The target was a putative pentatricopeptide protein from Rosa, possibly a single domain of it.

Target sequence: MLAAGVAPKSYTYTVLIKGLTADPNFSGDAKKCLLEMMDKGMRPNAATYTAVIESFAKQEDEASEKECKELVEVMMGKGFVPNAKAMMEVLKGRPTPVIRRVMNIVLSKLKG

Starting antibody Fv: VH: QVQLQQPGAELVKPGASVKLSCKASGYTSTGGRIHWVKQRPGHGLEWIGEIYINVEIANYNEKIQKKATLTADKSSSTAFMQLSSLTSEDSAVYYCARLNSRGLLDVWGAGTTVTVSS VL: DILLTQSPAILSVSPGERVSFSCRASQSVRNELHWYQQRTNGSPRLLIKYASTLESGIPSRFSGSGSGTDFTLSINSVESEDIANYYCQQAWSWPLTFGSGTKLEIK

Backbone model:
Amino acid sequence: MLAAGVAPKSYTYTVLIKGLTADPNFSGDAKKCLLEMMDKGMRPNAATYTAVIESFAKQEDEASEKECKELVEVMMGKGFVPNAKAMMEVLKGRPTPVIRRVMNIVLSKLKG
Amino acid sequence: QVQLQQPGAELVKPGASVKLSCKASGYTSTGGRIHWVKQRPGHGLEWIGEIYINVEIANYNEKIQKKATLTADKSSSTAFMQLSSLTSEDSAVYYCARLNSRGLLDVWGAGTTVTVSS
Amino acid sequence: DILLTQSPAILSVSPGERVSFSCRASQSVRNELHWYQQRTNGSPRLLIKYASTLESGIPSRFSGSGSGTDFTLSINSVESEDIANYYCQQAWSWPLTFGSGTKLEIK
């Protein structure tokens, strides 16, 4: 990438995740990439983890909601606590059922 | 049973500010989402904005001039709306309403009648 | 903003008649359309959620139908306690918007 041995790993993951979340068929791949990013010690920004969470919430079925809850739990288990205020800023302009589904899940997990 | 308590009336002068309260009792649900709705005499209902009490995240109707500021005190389960630079067009009943987890305004306060006298 | 157009502005009917309230959205709100009743000097009260689902505690004479842009609230046999204003409200996109309302009067 840029300097030998010091690649901008976060940028590479961020671009890949954005591409994957553009298509709901790839939500599972986006989740894998996000979790791998965190496993390698990187800290995804609010736009990145919100895009992944949103891609599941938009599907409006029970299985996708369960996937969304599990993703947030796994993130927190890895020591990453989503920033609710930053997520709301990213979600502005989305259909309100999407915003509501995302925020219900995140806030419930943040409270415990 | 969730209830939202609002003062009945506020009389204010043009150009002044007023801070309206909405106290939730029996409120135990996650997030605590309070919406504010304006109703002028002879007019319909106009959404002002919402606030998540527990995290104090506020969202506003961008079509309305920045007239309102939403705040909250989570220890008292109280939402506040401050209206500034009041004019006669701000004379209205202001309702607070609870948005439940399914996106429904299912509990409403009795409303505060704000009268801006010139 | 999603404009909700309610018609007519006033419905004047006799007790026991069937009435229908129309709400048209300027763009699709899917089923994110809710109906409220507001009696004189009262607060709005949720009647119908998600276009067609009756809220708990609401009499079965009330019903709702429609999706997308065209919605109807119906009372199959009007009672005197139904004198009120009726508002539709969309929850699909921000800002949340209400219709202008329909006033129900009893002749």

All structures and outcomes here were computed, so "stronger" and "weaker" refer to predictions, not measurements.

The first variant combined H:Val55Met, H:Gly103Asp, L:Ala91Leu and L:Trp94Tyr (H: and L: mark the heavy and light chains, each numbered sequentially; target residues have no prefix). Predicted binding was far weaker than for the starting design, which remained the baseline. H:Val55 had packed against Leu107, and H:Gly103 had grazed Arg100. In CDR-L3, L:Ala91 had hydrogen-bonded to Thr96 through its backbone, while L:Trp94 lay against Thr96 and Ile99. Leucine may have crowded that backbone bond, but the variant could not be placed reliably on the target, so no single swap could be blamed.

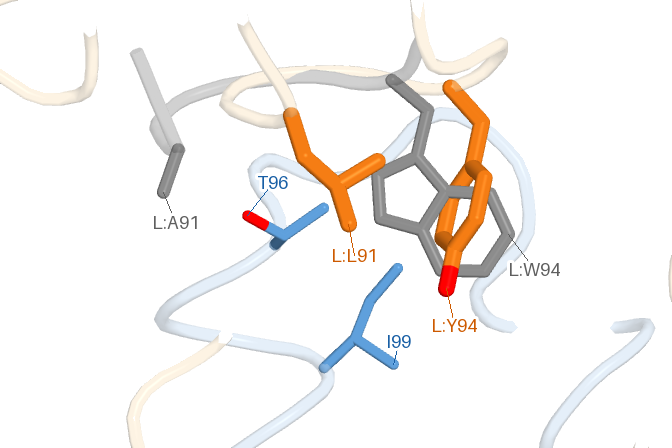
L:Trp94Tyr and L:Ala91Leu beside Thr96 and Ile99, with old side chains in gray, new ones in orange and target residues in blue. These views use one predicted model apiece and draw its polar contacts as dashes; some don't hold up in repeat predictions, and the text doesn't count them.

Next came H:Ile57Pro with L:Ser93Thr, and computed binding went down sharply. H:Ile57, in CDR-H2, had rested on a helical patch formed by Ala84, Lys85 and Met88, whereas L:Ser93 only brushed Thr96. No dependable pose emerged. Proline has a short reach and restricts the backbone, so it plausibly disturbed the loop covering that patch.

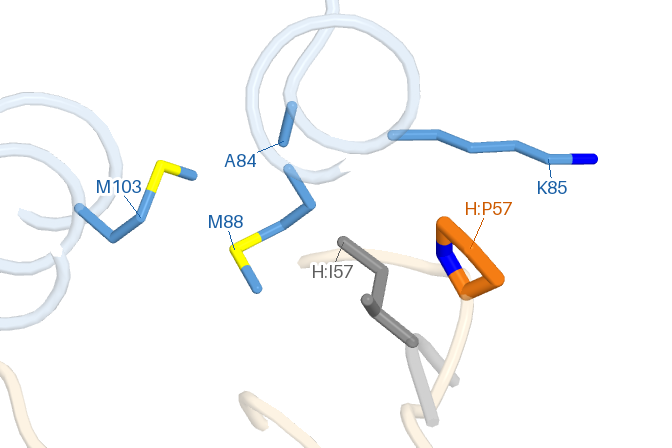
H:Ile57Pro with Ala84, Lys85, Met88 and Met103.

With H:Val55Tyr and H:Ile57Asp, the antibody was predicted to bind much more weakly. Both swaps replaced branched hydrocarbon side chains, one on Leu107 and the other on the patch around Met88, and the resulting binding mode was uncertain. Aspartate might look like a partner for Lys85, but burying a charge against alanine and methionine is costly. Tyrosine may also have been too bulky for the valine's place.

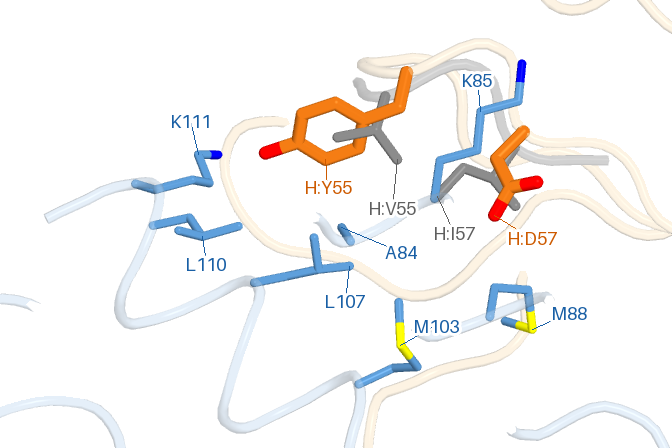
H:Ile57Asp and H:Val55Tyr laid onto the baseline pose, near Ala84, Lys85, Met88 and Leu107.

H:Ile57Leu plus H:Arg102Asn was expected to hurt binding. Leucine still packed on Lys85 and Met88 but lost Ala84. In CDR-H3, the asparagine skimmed Arg100 just as the arginine had. Leucine and isoleucine differ only in where they branch, so the lost contact suggested that shape mattered here as well as hydrophobicity, although the second swap could have contributed.

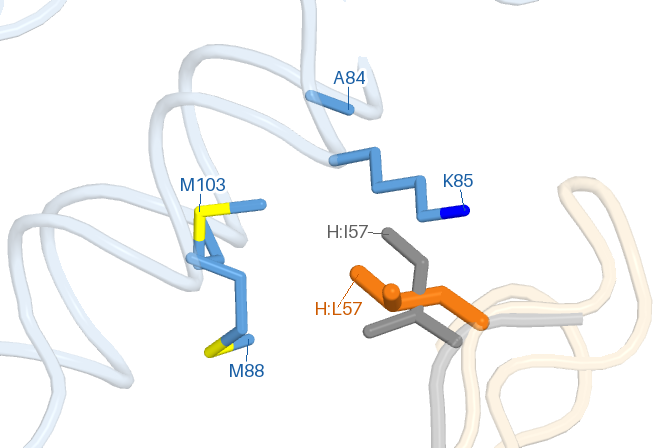
H:Ile57Leu with Ala84, Lys85, Met88 and Met103.

A variant carrying H:Tyr52Phe, H:Val55Thr, H:Ser101Asp and L:Arg30Asp had much lower predicted affinity. In the baseline, H:Tyr52 spanned Met88 and Leu107, H:Val55 also leaned on Leu107, and the backbone of H:Ser101 hydrogen-bonded to Asn104. L:Arg30 had no lasting contact. Phenylalanine kept the ring, while threonine brought a hydroxyl to a nonpolar contact, a possible cost. Without a trustworthy model of the complex, the effects could not be separated.

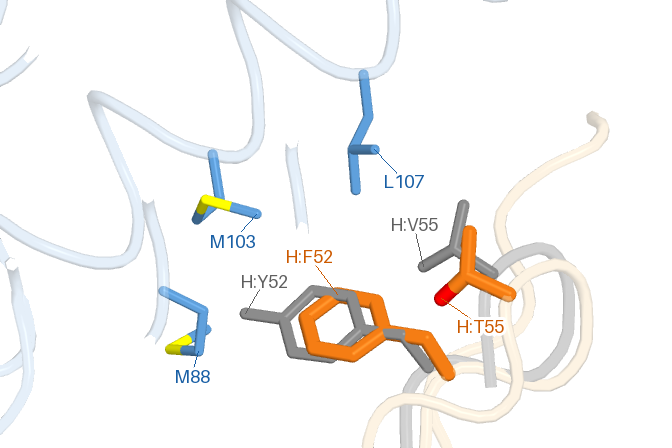
H:Tyr52Phe and H:Val55Thr superimposed on the baseline pose, with Met88, Met103 and Leu107.

Predicted binding was weaker after H:Tyr52Glu and H:Asn59Gly. Glutamate still reached Leu107 but no longer covered Met88, and glycine gave up the packing that H:Asn59 had made on the same methionine. Both swaps thus took cover away from Met88, and a carboxylate was probably a poor substitute for an aromatic ring on so nonpolar a surface.

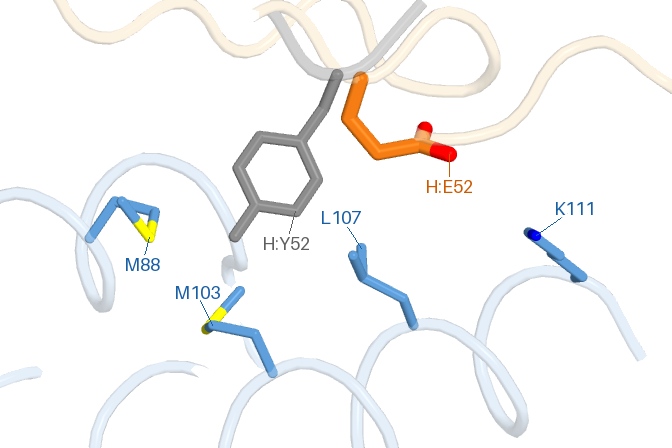
H:Tyr52Glu with Met88, Met103, Leu107 and Lys111.

Computed binding fell steeply for H:Ser29Ala, H:Gly103Asn, L:Tyr50Phe and L:Leu96Ala together. The original residues had made only glancing contacts: H:Ser29 with Lys111, H:Gly103 and L:Tyr50 with Arg100, and L:Leu96 with Thr96. These did not explain the drop, and the variant had no well-defined pose. One possibility was that the glycine or the leucine helped hold the CDR3 loops in shape.

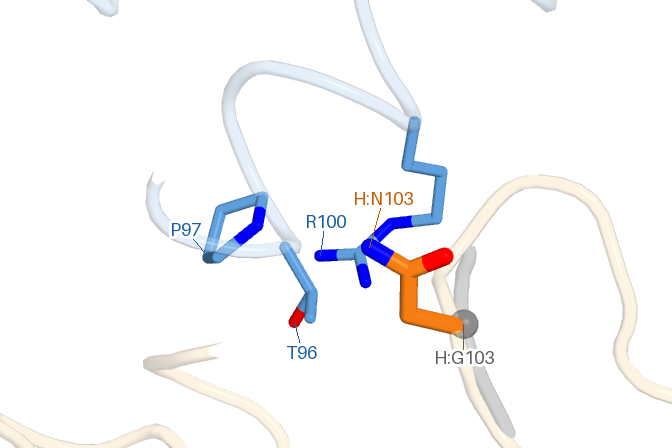
H:Gly103Asn laid onto the baseline pose, near Thr96, Pro97 and Arg100.

The pair H:Ile57Val and H:Ser101Arg was predicted to bind more weakly. The shorter valine kept Lys85 and Met88 but lost Ala84, which H:Val55 picked up instead. H:Arg101 preserved the backbone hydrogen bond to Asn104 and added packing against it. Since those gains did not rescue the variant, trimming the isoleucine seemed the likelier cost.

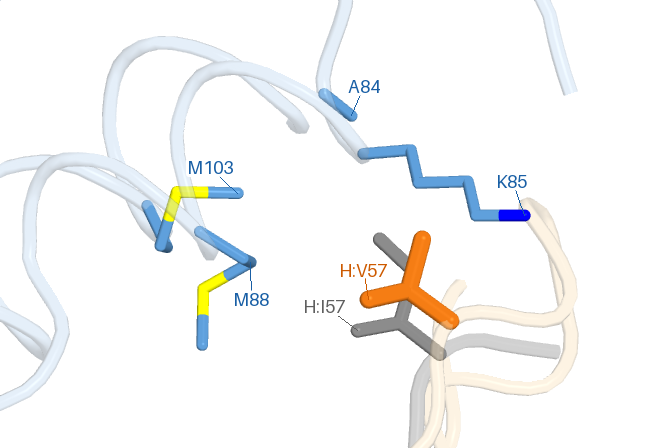
H:Ile57Val with Ala84, Lys85, Met88 and Met103.

H:Gly31Ala, H:Tyr52Arg, H:Ser101Thr and H:Arg102Gly were together expected to hurt binding badly. The ring on Met88 and Leu107 became a flexible, charged side chain, which probably suited that surface poorly. The other swaps affected the residue bonded to Asn104 and the faint contacts of H:Gly31 with Lys111 and H:Arg102 with Arg100. The antibody's position became too uncertain to test that explanation.

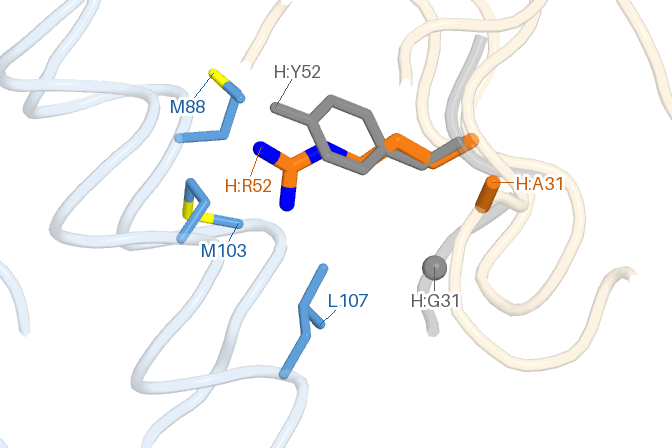
H:Tyr52Arg and H:Gly31Ala overlaid on the baseline pose, with Met88, Met103 and Leu107.

Predicted affinity was far lower with H:Val55Asn, H:Arg102Asn, L:Arg30Thr and L:Ala91Ser, and no credible pose was found. Asparagine replaced the valine on Leu107 with a polar amide, a plausible mismatch. L:Ala91 had bonded to Thr96 through its backbone, which serine could in principle also do. H:Arg102 had been marginal at the interface, and L:Arg30 had not engaged the target.

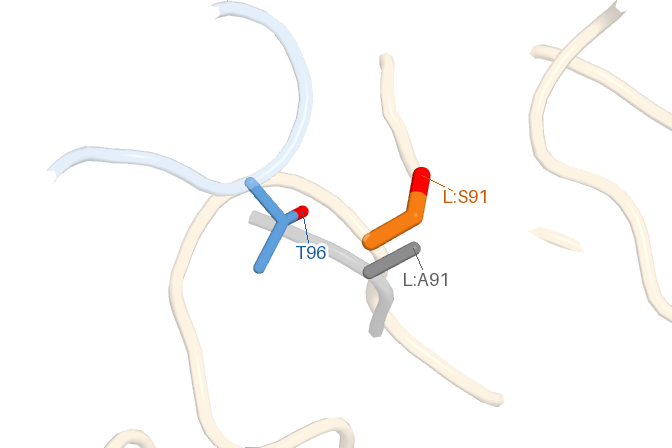
L:Ala91Ser laid onto the baseline pose, beside Thr96.

When H:Thr30Ser was paired with H:Ile57Val, computed binding went down. Serine lost the threonine's slight touch on Lys111. Valine again held Lys85 and Met88 without Ala84, and H:Asn59 also came off Met88. Seeing the same lost contact with a different companion swap strengthened the inference that this position needed isoleucine's full reach.

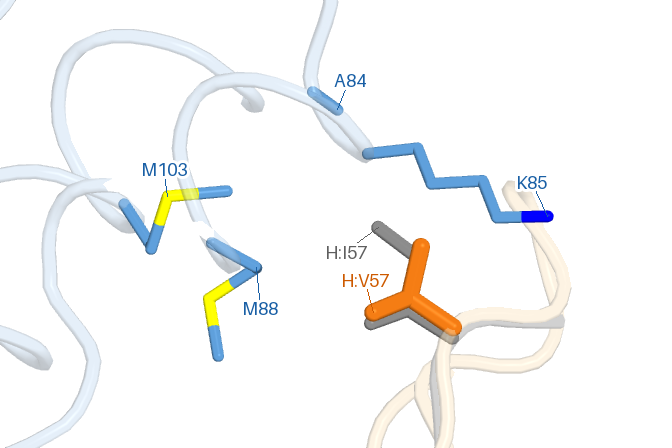
H:Ile57Val with Ala84, Lys85, Met88 and Met103.

L:Arg30Glu with L:Pro95Lys made predicted binding much weaker. Neither original residue had consistently touched the target, and the variant's placement was unreliable, so contacts offered no explanation. A proline at this point in CDR-L3 often sets the loop's conformation, however, and removing it may have displaced the neighbors that bound Thr96.

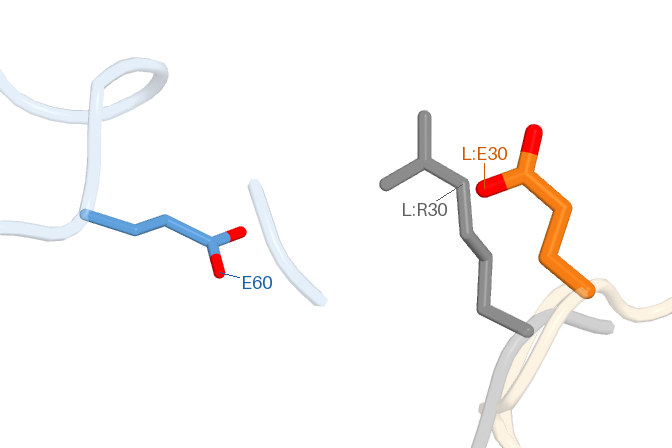
L:Arg30Glu with the target's Glu60.

The variant with H:Ser101Asn and L:Trp92Tyr was predicted to bind far more weakly. L:Trp92 had packed on Pro95 and Pro97, where a target loop runs into a helix, while its backbone hydrogen-bonded to Thr96. Prolines stack well on aromatic rings, and tyrosine's smaller ring may have covered them less well. The pose was left unresolved, so a disturbance of the bond from H:Ser101 to Asn104 was also possible.

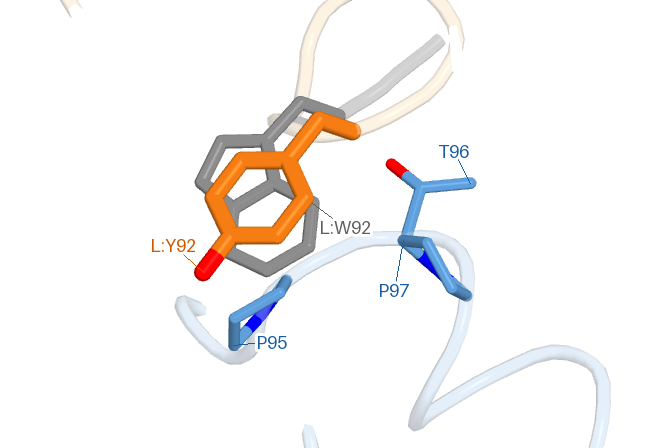
L:Trp92Tyr with Pro95, Thr96 and Pro97.

Combining H:Arg33Leu, H:Ala58Thr, L:Arg30Glu and L:Pro95Leu brought a large fall in computed binding, with no convincing pose. Only H:Arg33 had made a steady contact, a hydrogen bond to Asn104 that leucine's side chain could not supply. However, this variant shared L:Arg30Glu and the loss of L:Pro95 with an earlier one that fell just as clearly, so the arginine at H:33 need not have been responsible.

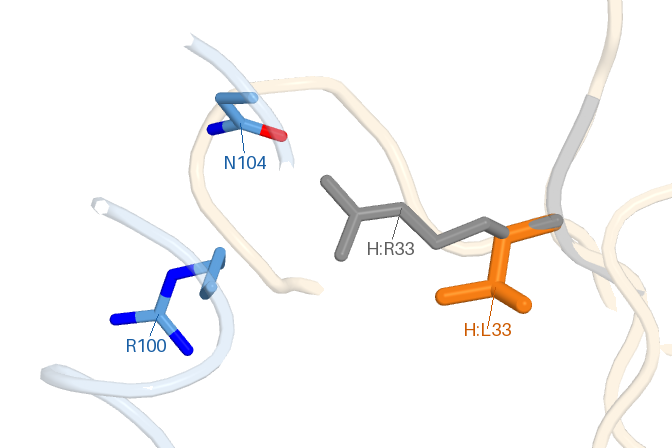
H:Arg33Leu superimposed on the baseline pose, with Arg100 and Asn104.

H:Thr30Ser, H:Ile57Phe, L:Glu32Lys and L:Ser93Lys gave much lower predicted affinity. L:Glu32, in CDR-L1, had packed on Pro97 and formed a salt bridge with Arg100, so lysine there probably traded attraction for repulsion. Phenylalanine may have overfilled the isoleucine's site by Met88, and the remaining swaps altered light touches on Lys111 and Thr96. The complex was too poorly defined to apportion the loss.

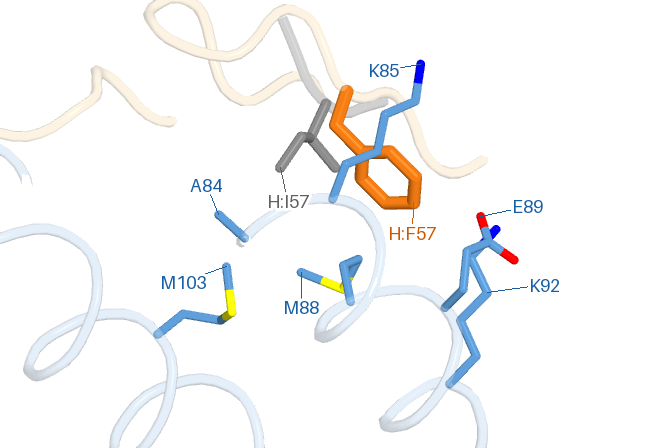
H:Ile57Phe laid onto the baseline pose, with Ala84, Lys85, Met88 and neighboring target residues.

H:Gly31Arg and H:Asn59Ala were expected to hurt binding severely. Where glycine had grazed Lys111, arginine packed on Asn104 and hydrogen-bonded to its backbone. Alanine kept only a trace of the asparagine's contact with Met88. These changes did not account for so large a drop, though a positive charge near Lys111 may have been unfavorable. An extra hydrogen bond was evidently no guarantee of a better prediction.

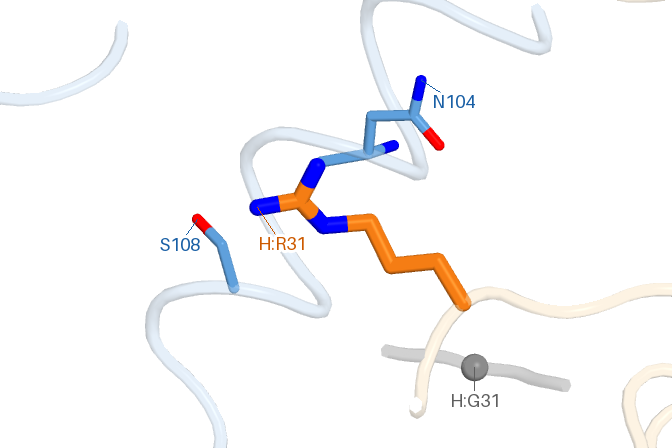
H:Gly31Arg with Asn104 and Ser108.

With H:Gly31Asp, H:Asn54Leu, H:Ser101Lys and H:Arg102Lys, predicted binding was stronger, and this variant became the baseline. H:Asp31 packed on Lys111 and formed a salt bridge with it, and H:Leu54 packed on the same lysine, which both original residues had merely brushed. H:Lys101 kept the backbone bond to Asn104, and H:Lys102 stayed at the fringe of Arg100. Lysine offers a charged tip and a hydrocarbon stem, so an acid and a leucine together were a plausible source of the gain, though no swap was tested alone.

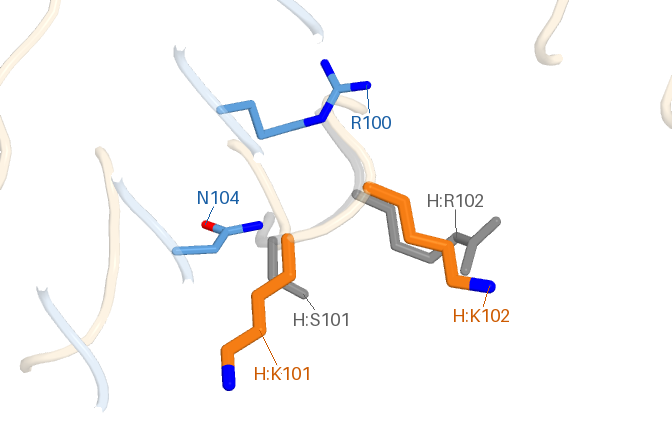
H:Ser101Lys and H:Arg102Lys with Arg100 and Asn104.

H:Arg33Gln and L:Trp94Leu were made on that new baseline, and computed binding went up, so both were kept. H:Arg33 had by then lost its bond to Asn104 and only grazed Arg100; glutamine made no steady contact. L:Trp94 had packed on Met88, Thr96 and Ile99, whereas leucine just brushed Thr96. Elsewhere, H:Ser29 gained a hydrogen bond to Lys111. The lost packing made the gain hard to explain from contacts, but removing a positive charge near Arg100, or letting the antibody settle differently, may have helped.

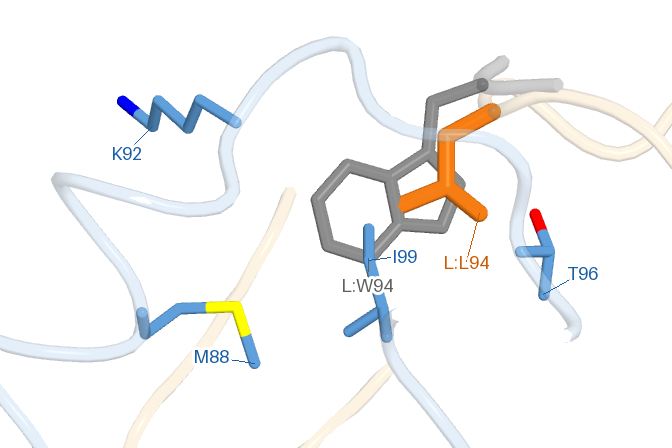
L:Trp94Leu with Met88, Lys92, Thr96 and Ile99.

That variant was the best overall, with a confidently modelled interface and far stronger predicted binding than the start. It carried H:Gly31Asp, H:Arg33Gln, H:Asn54Leu, H:Ser101Lys, H:Arg102Lys and L:Trp94Leu.

Final design: VH: QVQLQQPGAELVKPGASVKLSCKASGYTSTDGQIHWVKQRPGHGLEWIGEIYILVEIANYNEKIQKKATLTADKSSSTAFMQLSSLTSEDSAVYYCARLNKKGLLDVWGAGTTVTVSS VL: DILLTQSPAILSVSPGERVSFSCRASQSVRNELHWYQQRTNGSPRLLIKYASTLESGIPSRFSGSGSGTDFTLSINSVESEDIANYYCQQAWSLPLTFGSGTKLEIK

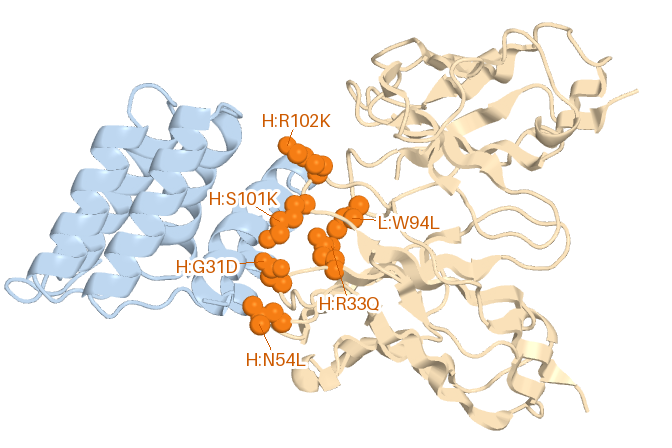
The final complex, with the target in pale blue, the antibody in pale orange and side chains that differ from the start as orange spheres.

Overall, the predictions favored close-fitting, largely nonpolar CDR-H2 side chains on the target's helices: aromatic H:Tyr52 over Met88, Met103 and Leu107, compact H:Val55 on Ala84 and Leu107, and H:Ile57 across Ala84, Lys85 and Met88. They also favored surrounding Lys111 with the hydroxyl of H:Ser29, the acidic H:Asp31 and the hydrophobic H:Leu54, although the aspartate showed only packing in the final model. H:Lys101 packed on Asn104 and bonded to it through the backbone, a bond that serine and arginine had also made. On the light chain, the favored arrangement kept an acid at L:32 against Arg100 and the broad ring of L:Trp92 on Pro95 and Pro97, with its backbone bonded to Thr96. The large side chains of H:Arg33 and L:Trp94 were dispensable when replaced together.

The predictions argued against charged or polar replacements on the Met88 and Leu107 surface, any of the tested substitutes for H:Ile57, positive charge at H:31 or L:32, and replacing H:Gly103 or L:Pro95, which may have shaped their loops. Every variant changed several residues, so these preferences were inferences from combinations of swaps.